Designing a minibinder for a Barstar family protein

The target is a Barstar family protein from Burkholderiales, possibly a single domain of it.

Target sequence: MNSINAQTFKEAFLQGGLQTLPSWNESIQNTIFFAAAELDFWRISIDCKGASTKAGVLTRIADTLQFPDYFGMNLDALHDCLTDQLLDSGKKGAVIILKGLRENESGPESATIKAMNRALLGVFEDAVDFLADRKFKLTVLH

Starting binder sequence: SLEEAADIFERLLDIMAKNLGADHELVKEGKEKYEELIKEGASEEEINKYMSKLFNAWDKVQRRQ

The two are predicted to dock like this:
């Protein structure tokens, strides 16, 4: 367990990137959201618990971020829609919390879900780099 | 800690007032609830539960067209 405070989160969010959290609770979420709010960053929580297929996870992401109707429901389309929506926000950064990905790996079809999650996180990693080139700081917590 | 959660809650209300306006219903309701929770000796868990609801409500307001 760690006693991570809002200032530590703010420093991480200004750098951007992917990080894992050891556990999730309301206190940690509120501290993260408060830190993001102090930076005027977009705060996004995506609940992927129980989403055992690529389409299921993409649906959860698309619904939360309100992707346009032409979203193609594949990982290449995810990159484009994700970066478009974030840049259109008018913010200088965002914090996305992907809930349930690691927990889904503990169930049936663990190897398939692990491969899907790694491919998904790769898209988010590419998005971090793409957005950084455009002065937008993205942090993804998973 | 309880003190830390209460401090964050109070500072969050200040940020919301700047973003939504001091007269916005969420800001007014949040300030009233903050005072109620402190007066009643609310636990850290109760304070965090309300803050989570407040963030959710703020997100809904910002998503309006």
């Amino acid at each position: 367990m760690n006693s991570i405070n809002a200032q530590t989160f703010k420093e991480a969010f200004l750098q951007g990137g992917l990080q894992t959290l050891p556990s999730w609770n309301e206190s940690i979420q509120n501290t993260i959201f408060f830190a993001a709010a102090e930076l005027d960053f977009w705060r996004i929580s995506i609940d992927c618990k129980g989403a055992s297929t690529k389409a299921g996870v993409l649906t959860r992401i698309a619904d939360t971020l309100q992707f346009p109707d032409y979203f193609g429901m594949n990982l290449d389309a995810l990159h484009d829609c994700l970066t478009d929506q974030l840049l259109d926000s008018g913010k200088k950064g965002a914090v996305i919390i992907l809930k349930g990905l690691r927990e889904n790996e503990s169930g049936p079809e663990s190897a398939t879900i692990k491969a899907m999650n790694r491919a998904l996180l790769g898209v988010f990693e590419d998005a971090v780099d793409f957005l950084a080139d455009r002065k937008f700081k993205l942090t993804v917590l998973h | 800690s309880l003190e830390e959660a209460a401090d964050i809650f109070e500072r969050l209300l200040d940020i919301m007032a700047k973003n939504l306006g001091a007269d916005h219903e969420l800001v007014k309701e949040g300030k009233e609830k903050y005072e109620e929770l402190i007066k009643e000796g609310a636990s850290e868990e109760e304070i965090n539960k309300y803050m989570s609801k407040l963030f959710n409500a703020w997100d809904k307001v910002q998503r309006r067209q």

Nothing here rests on binding measurements, and every structure and effect is a prediction.

The first trial edits the starting binder, the initial baseline, with Arg11→Tyr + Ile15→Asp in its first helix. Arg11 lies against the target's Phe34 and forms a salt bridge with its Glu38, while Ile15 covers target Phe34, Ala37 and Glu38. Predicted binding is far weaker, and the model cannot place the variant reliably. A likely reason is that the pair removes a positive partner for Glu38 and puts a negative charge beside it, on a largely nonpolar patch.

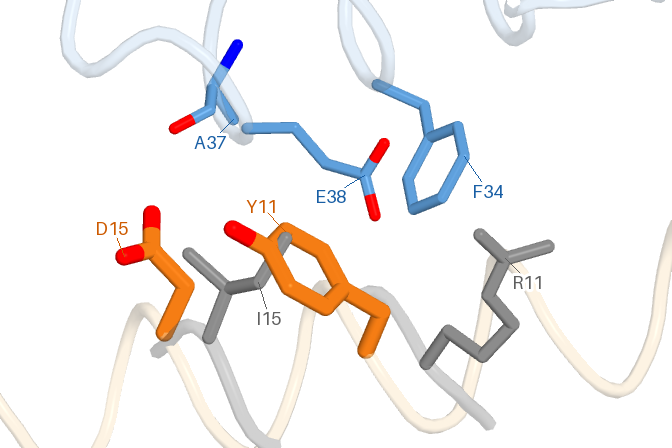
Arg11→Tyr + Ile15→Asp near target Phe34, Ala37 and Glu38, with old side chains gray, new ones orange and target residues blue. These views use one predicted model apiece and draw its polar contacts as dashes; some don't hold up in repeat predictions, and the text doesn't count them.

Trial 2 makes Glu4→Pro + Met51→Ile. Glu4, in the binder's N-terminal loop, has no stable contact, and Met51, in the third helix, rests on target Asn30. Predicted affinity rises, and this becomes the baseline. Ile51 keeps the contact, and Pro4 makes none. Binder Phe55 leaves target Asn30, but binder Leu2 now meets target Ser27 and Ile28, and binder Glu3 meets target Asn5. Proline may stiffen the loop in a useful shape, although neither edit is tested alone.

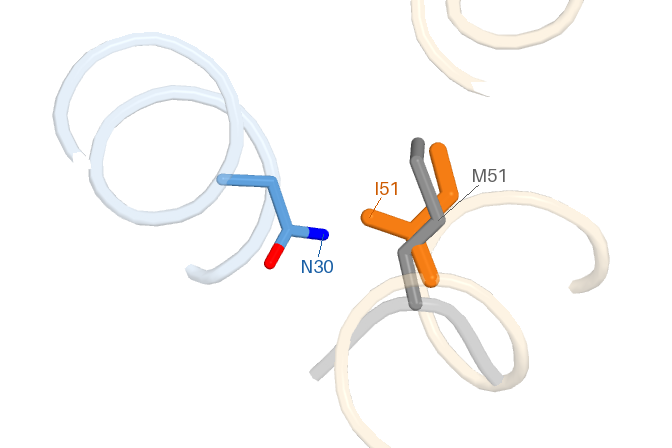
Met51→Ile beside target Asn30.

Next comes Leu2→Tyr + Phe55→Asn. Leu2 touches the target's Ile4, Ser27, Ile28 and Thr31, and Phe55, in the third helix, sits against its Phe33, Phe34 and Arg43. By the model, this variant is much less likely to bind. Tyr2 retains only Ile4, and Asn55 only hydrogen-bonds to Arg43. Binder Glu3 also loses its contacts, and binder Ser52 its bond to target Glu26. A small amide is probably a poor substitute for a ring against two phenylalanines.

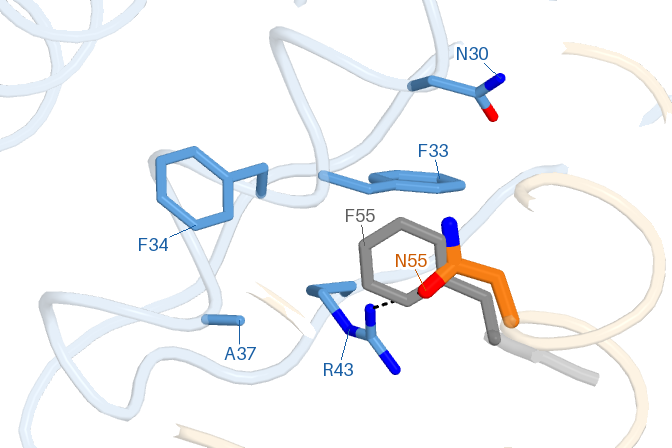
Phe55→Asn among target Asn30, Phe33, Phe34, Ala37 and Arg43.

In trial 4, Leu12→Lys + Arg63→Val changes a first-helix residue that leans on target Phe34 and a tail residue that grazes target Gln66. Predicted affinity falls sharply, and no trustworthy bound structure emerges. Lys12 is the likelier cause, since it brings a charge into nonpolar packing, whereas Arg63 has little contact to lose.

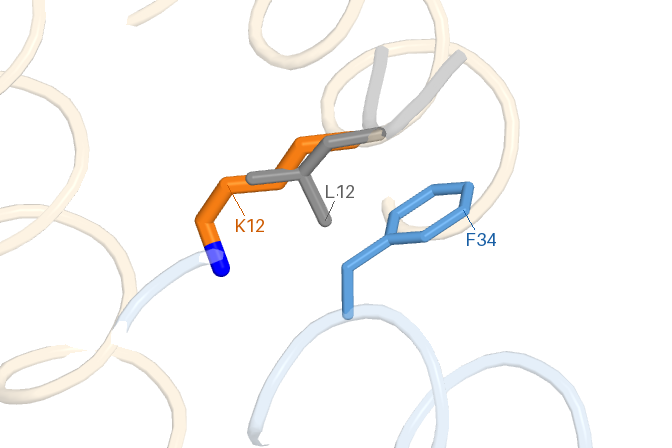
Leu12→Lys beside target Phe34.

Trial 5 combines Ser1→Trp + Leu12→Met. Ser1 shares a backbone hydrogen bond with target Ile4, and Leu12 again starts against target Phe34. The pair is expected to hurt badly. Trp1 keeps the bond, which needs no particular side chain, but Met12 only brushes Phe34. Being nonpolar may not be enough at position 12, where leucine's branched shape could matter, though the bulky tryptophan may also contribute.

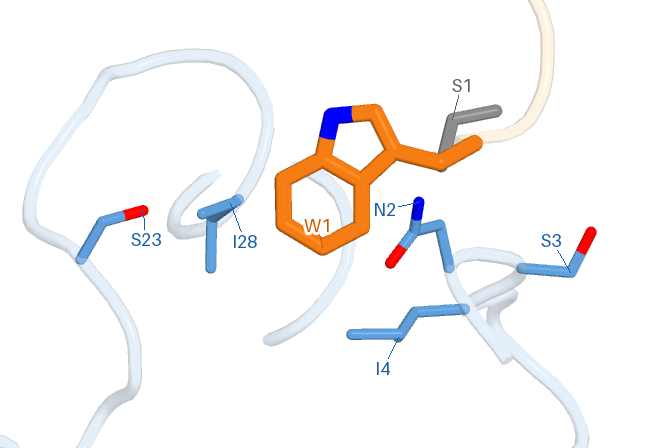
Ser1→Trp near target Asn2, Ser3, Ile4, Ser23 and Ile28.

Trial 6 edits the N-terminal loop with Leu2→Ile + Glu3→Gln. Leu2 spans target Ile4, Ser27, Ile28 and Thr31, while Glu3 touches target Asn5 and hydrogen-bonds to the backbone of target Ala6. Predicted binding is about the same, so the baseline stays. Gln3 does both of glutamate's jobs, suggesting that the charge is dispensable. Ile2 keeps only Ile4, and binder Ile8 picks up target Thr31. Tyr2 shed the same contacts in trial 3, which points toward Asn55 as the larger problem there.

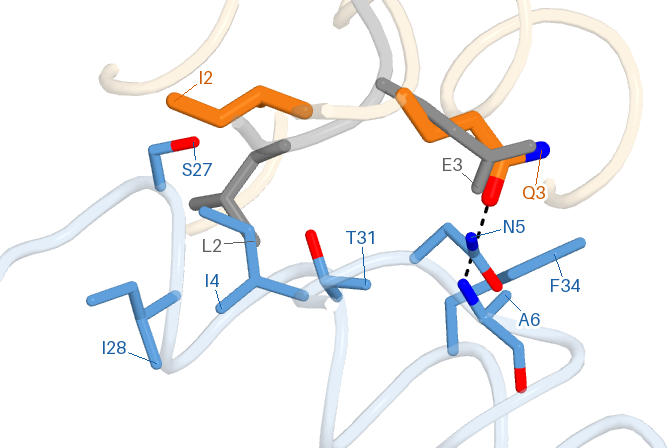
Leu2→Ile + Glu3→Gln with target Ile4, Asn5, Ala6, Ser27, Ile28, Thr31 and Phe34.

Trial 7 makes Ile15→Val + Lys49→Arg. Ile15 contacts target Phe34, Ala37 and Glu38, and Lys49, in the third helix, just reaches target Glu26. These edits are predicted to strengthen binding, and both enter the baseline. Val15 holds Ala37 and Glu38 but gives up Phe34, and Arg49 remains at the fringe of Glu26. The contacts do not explain the gain. Valine may fit more comfortably, or arginine may interact better with the nearby negative charge.

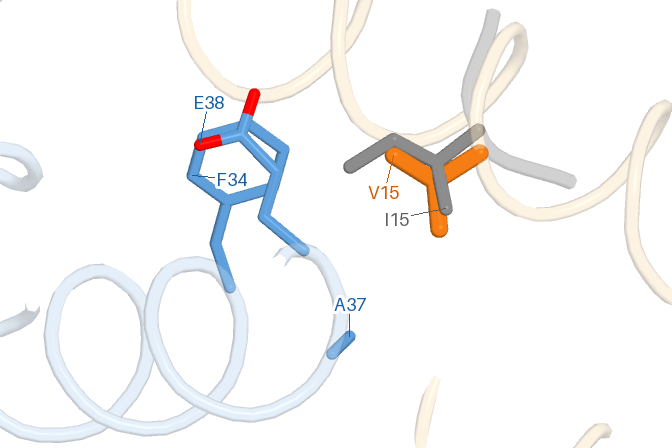
Ile15→Val with target Phe34, Ala37 and Glu38.

Trp58→Leu + Gln62→Glu follows, toward the end of the third helix. Trp58 rests on target Ala37, and Gln62 has no lasting contact. Predicted affinity is essentially unchanged, and neither edit is kept. Leu58 only skims target Arg43, while Glu62 forms a salt bridge with it. Binder Phe55 gains contact with target Asn30 and a backbone hydrogen bond to Arg43, but binder Ser1 loses its bond to target Ile4 and binder Arg11 its bridge to target Glu38. Gains and losses plausibly cancel.

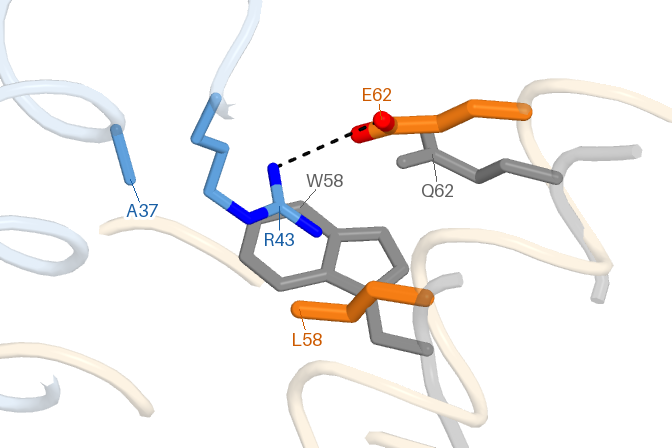
Trp58→Leu + Gln62→Glu near target Ala37 and Arg43.

Trial 9 pairs Ile8→Leu + Trp58→Leu. Ile8, in the first helix, lies on target Phe34, and Trp58 on target Ala37. The model makes this variant less likely to bind. Leu8 reaches target Asn30 as well as Phe34, and Leu58 again hardly meets target Arg43. Binder Val15 and Phe55 gain contacts, while binder Ser1 and Glu3 lose their hold on the target's N-terminal region. Either Leu8 shifts the fit unfavorably, or losing tryptophan carries a cost that Glu62 masked in trial 8.

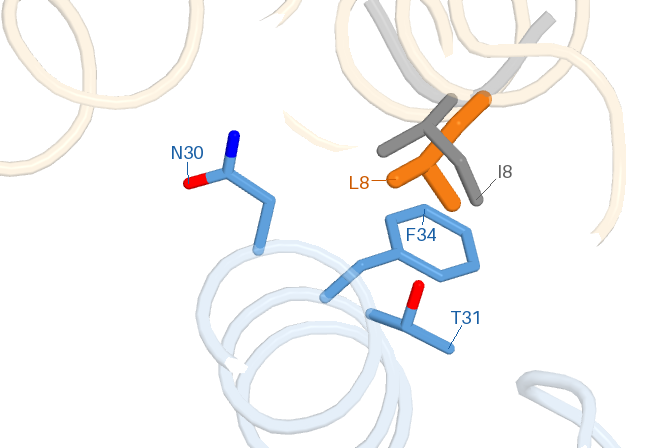
Ile8→Leu near target Asn30, Thr31 and Phe34.

Trial 10 is Glu3→Arg + Phe55→Leu. Glu3 engages target Asn5 and the Ala6 backbone, and Phe55 contacts target Phe33, Phe34 and Arg43. Predicted binding is much weaker. Arg3 finds no stable partner, binder Ser1 and Leu2 lose contacts too, and Leu55 touches only target Asn30. Arginine cannot accept a hydrogen bond as glutamate and glutamine can, and leucine seems too short to replace the ring, so both edits may contribute.

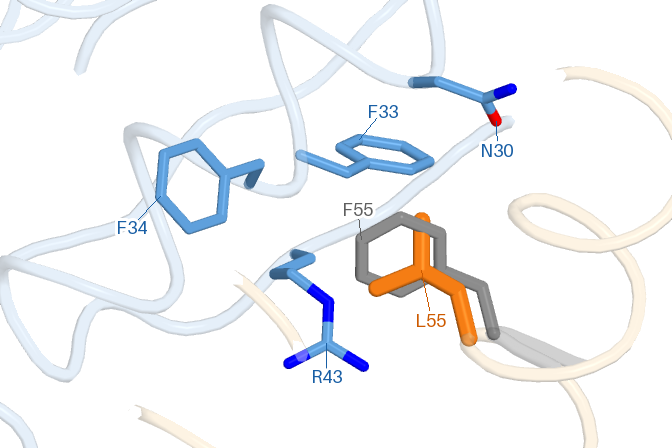
Phe55→Leu with target Asn30, Phe33, Phe34 and Arg43.

In trial 11, the edits are Val15→Ala + Asn48→Asp. Val15 touches target Ala37 and Glu38. Asn48, in the third helix, lies against target Glu26 and Ser27 and makes side-chain and backbone hydrogen bonds with target Asn30. The result is a large fall in predicted affinity. Ala15 loses steady contact, while Asp48 keeps its partners and adds a hydrogen bond to Ser27. Alanine probably leaves a gap, and aspartate's charge beside Glu26 may outweigh the extra bond.

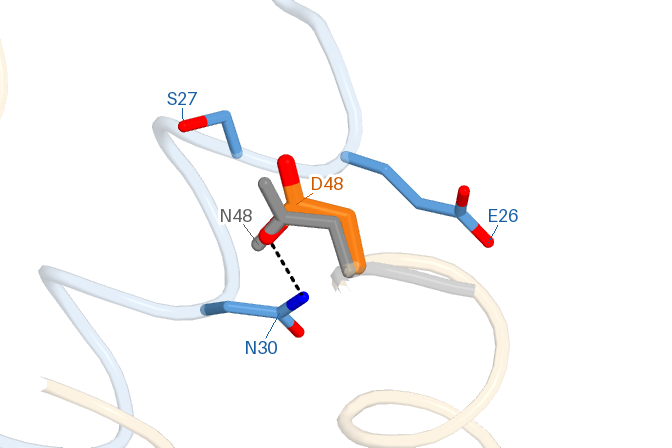
Asn48→Asp with target Glu26, Ser27 and Asn30.

Trial 12 makes Lys39→Ala + Asn56→Ala, in the second and third helices, where neither residue consistently touches the target. Predicted binding holds about level, and the baseline is retained. The alanines make no stable contact either, so these side chains appear to matter little to the interface.

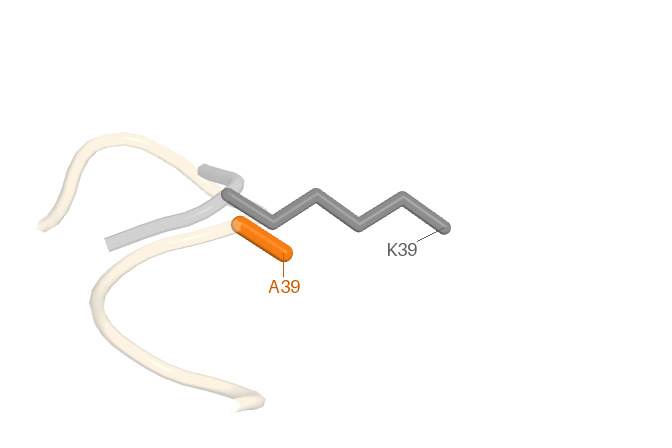
Lys39→Ala, with no target residue close enough to be drawn.

Trial 13 brings Ile8→Thr + Asp59→Asn. Ile8 rests on target Phe34, and Asp59, in the third helix, forms a salt bridge with target Arg43. Together they are predicted to weaken binding. Thr8 still meets Phe34, and Asn59 hydrogen-bonds to Arg43, which also gains contacts with binder Trp58 and Gln62. Binder Glu3 loses its bond to target Ala6. The new contacts probably cannot repay a lost charge pair and a more polar neighbor for Phe34.

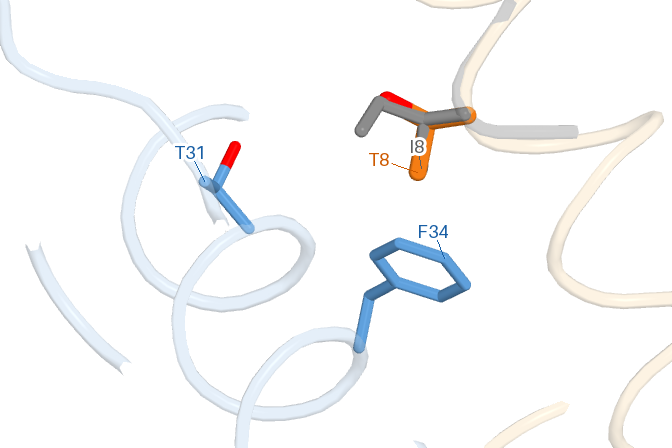
Ile8→Thr near target Thr31 and Phe34.

Ser52→Lys + Phe55→Tyr, in trial 14, alters residues about a turn apart in the third helix. Ser52 nestles against target Glu26 and hydrogen-bonds to it and to target Asn30, while Phe55 meets target Phe33, Phe34 and Arg43. The variant is far less likely to bind, by the model, and its position on the target is uncertain. Lysine may be too long for serine's place despite the nearby acid, and tyrosine's hydroxyl may lack room or a partner.

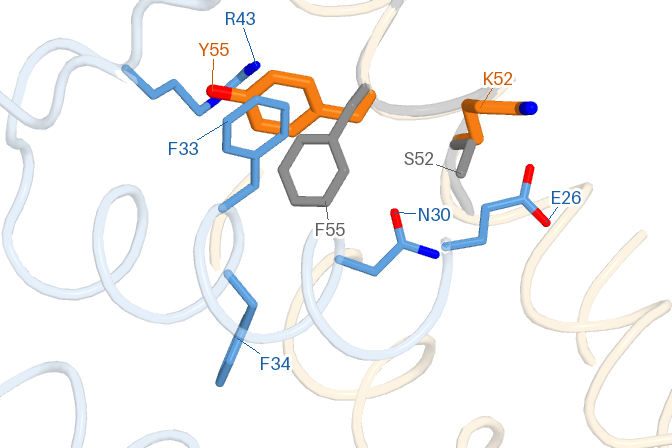
Ser52→Lys + Phe55→Tyr, overlaid on the baseline's pose, with target Glu26, Asn30, Phe33, Phe34 and Arg43.

Trial 15 makes Leu2→Ser + Asn48→Leu. Leu2 contacts target Ile4, Ser27 and Ile28, and Asn48 touches target Glu26 and Ser27 while bonding to target Asn30. This is expected to hurt severely, and the model settles on no dependable complex. Serine offers little nonpolar surface for the isoleucines, and leucine's side chain cannot hydrogen-bond to Asn30. Either loss could be responsible.

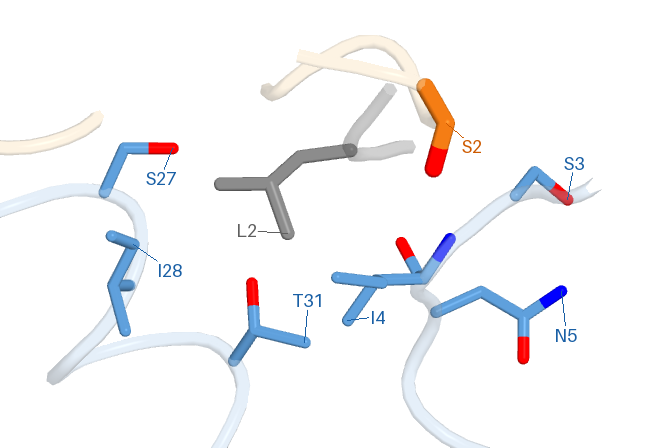
Leu2→Ser, overlaid on the baseline's pose, with target Ser3, Ile4, Asn5, Ser27, Ile28 and Thr31.

Trial 16 is Glu45→Met + Phe55→Met. Glu45, early in the third helix, only grazes target Glu26, and Phe55 lies against target Phe33, Phe34 and Arg43. Predicted affinity falls, though less steeply than in the earlier trials involving position 55. Met45 stays marginal, while Met55 keeps both phenylalanines and trades Arg43 for target Asn30. Methionine seems to supply part of the ring's nonpolar packing but lacks its flat face.

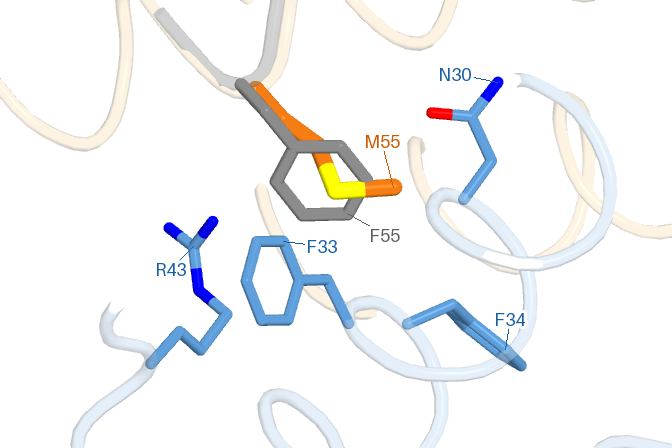
Phe55→Met with target Asn30, Phe33, Phe34 and Arg43.

Trial 17 makes Glu45→Arg + Phe55→Trp at the same positions, one on the edge of target Glu26 and the other against target Phe33, Phe34 and Arg43. Predicted binding is far weaker. Arg45 scarcely reaches Glu26. Trp55 keeps phenylalanine's partners and adds target Ala37 and a hydrogen bond to target Asn30, while binder Ser1 loses its bond to target Ile4. The added contacts do not account for the outcome, but the larger ring may crowd the site and displace the binder.

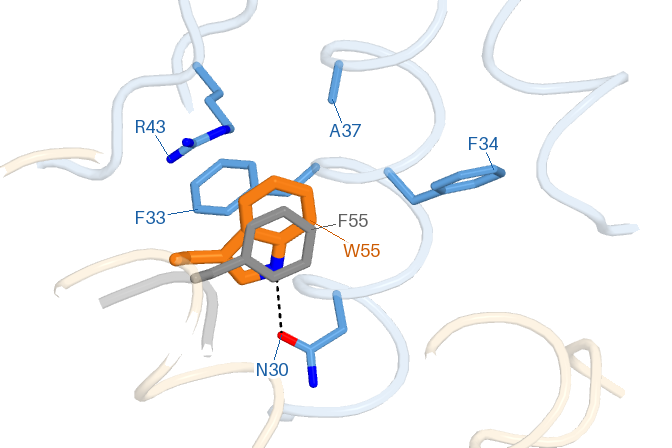
Phe55→Trp with target Asn30, Phe33, Phe34, Ala37 and Arg43.

The best design overall is the baseline set in trial 7, carrying Glu4→Pro + Ile15→Val + Lys49→Arg + Met51→Ile. Its predicted binding is stronger than that of the starting binder, and its interface is modelled with confidence.

Final binder sequence: SLEPAADIFERLLDVMAKNLGADHELVKEGKEKYEELIKEGASEEEINRYISKLFNAWDKVQRRQ

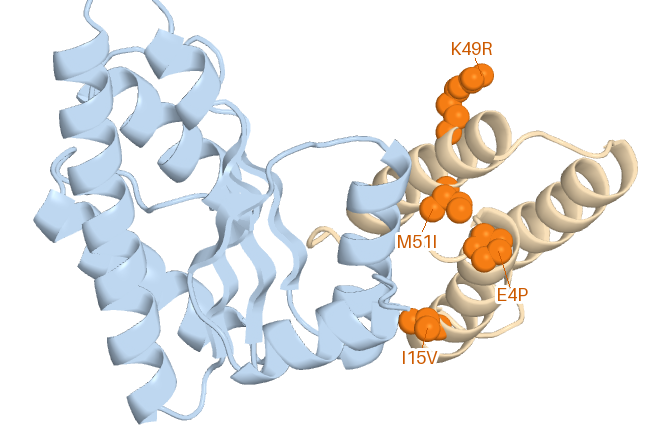
The whole final complex, with the target pale blue, the binder pale orange and side chains that differ from the start as orange spheres.

Because every trial changes two residues, preferences at single positions remain inferences. The predictions favor a closely fitted nonpolar surface around the target's Phe33, Phe34 and Ala37, made of binder Ile8, Leu12 and Phe55, with Val15 and Trp58 alongside. Phenylalanine looks best at 55, since every variant with a smaller, larger or more polar residue there has weaker predicted binding. Position 15 appears to need a modest branched side chain.

Around that core, the predictions favor matched polar partners. Binder Asn48 and Ser52 provide compact, neutral hydrogen bonding to target Asn30, with Ile51 resting against it. Binder Arg11 pairs with target Glu38, and binder Asp59 with target Arg43. The binder's N-terminal loop does well with leucine or isoleucine at 2 for target Ile4, glutamate or glutamine at 3 for the target's Ala6 backbone, and proline at 4. Binder positions 39 and 56 tolerate alanine.

The predictions argue against a charge at 12 beside target Phe34, acids at 15 or 48 beside the target's glutamates, and extra bulk at 52 or 55. On this target, a well-fitted side chain appears to be worth more than added contacts.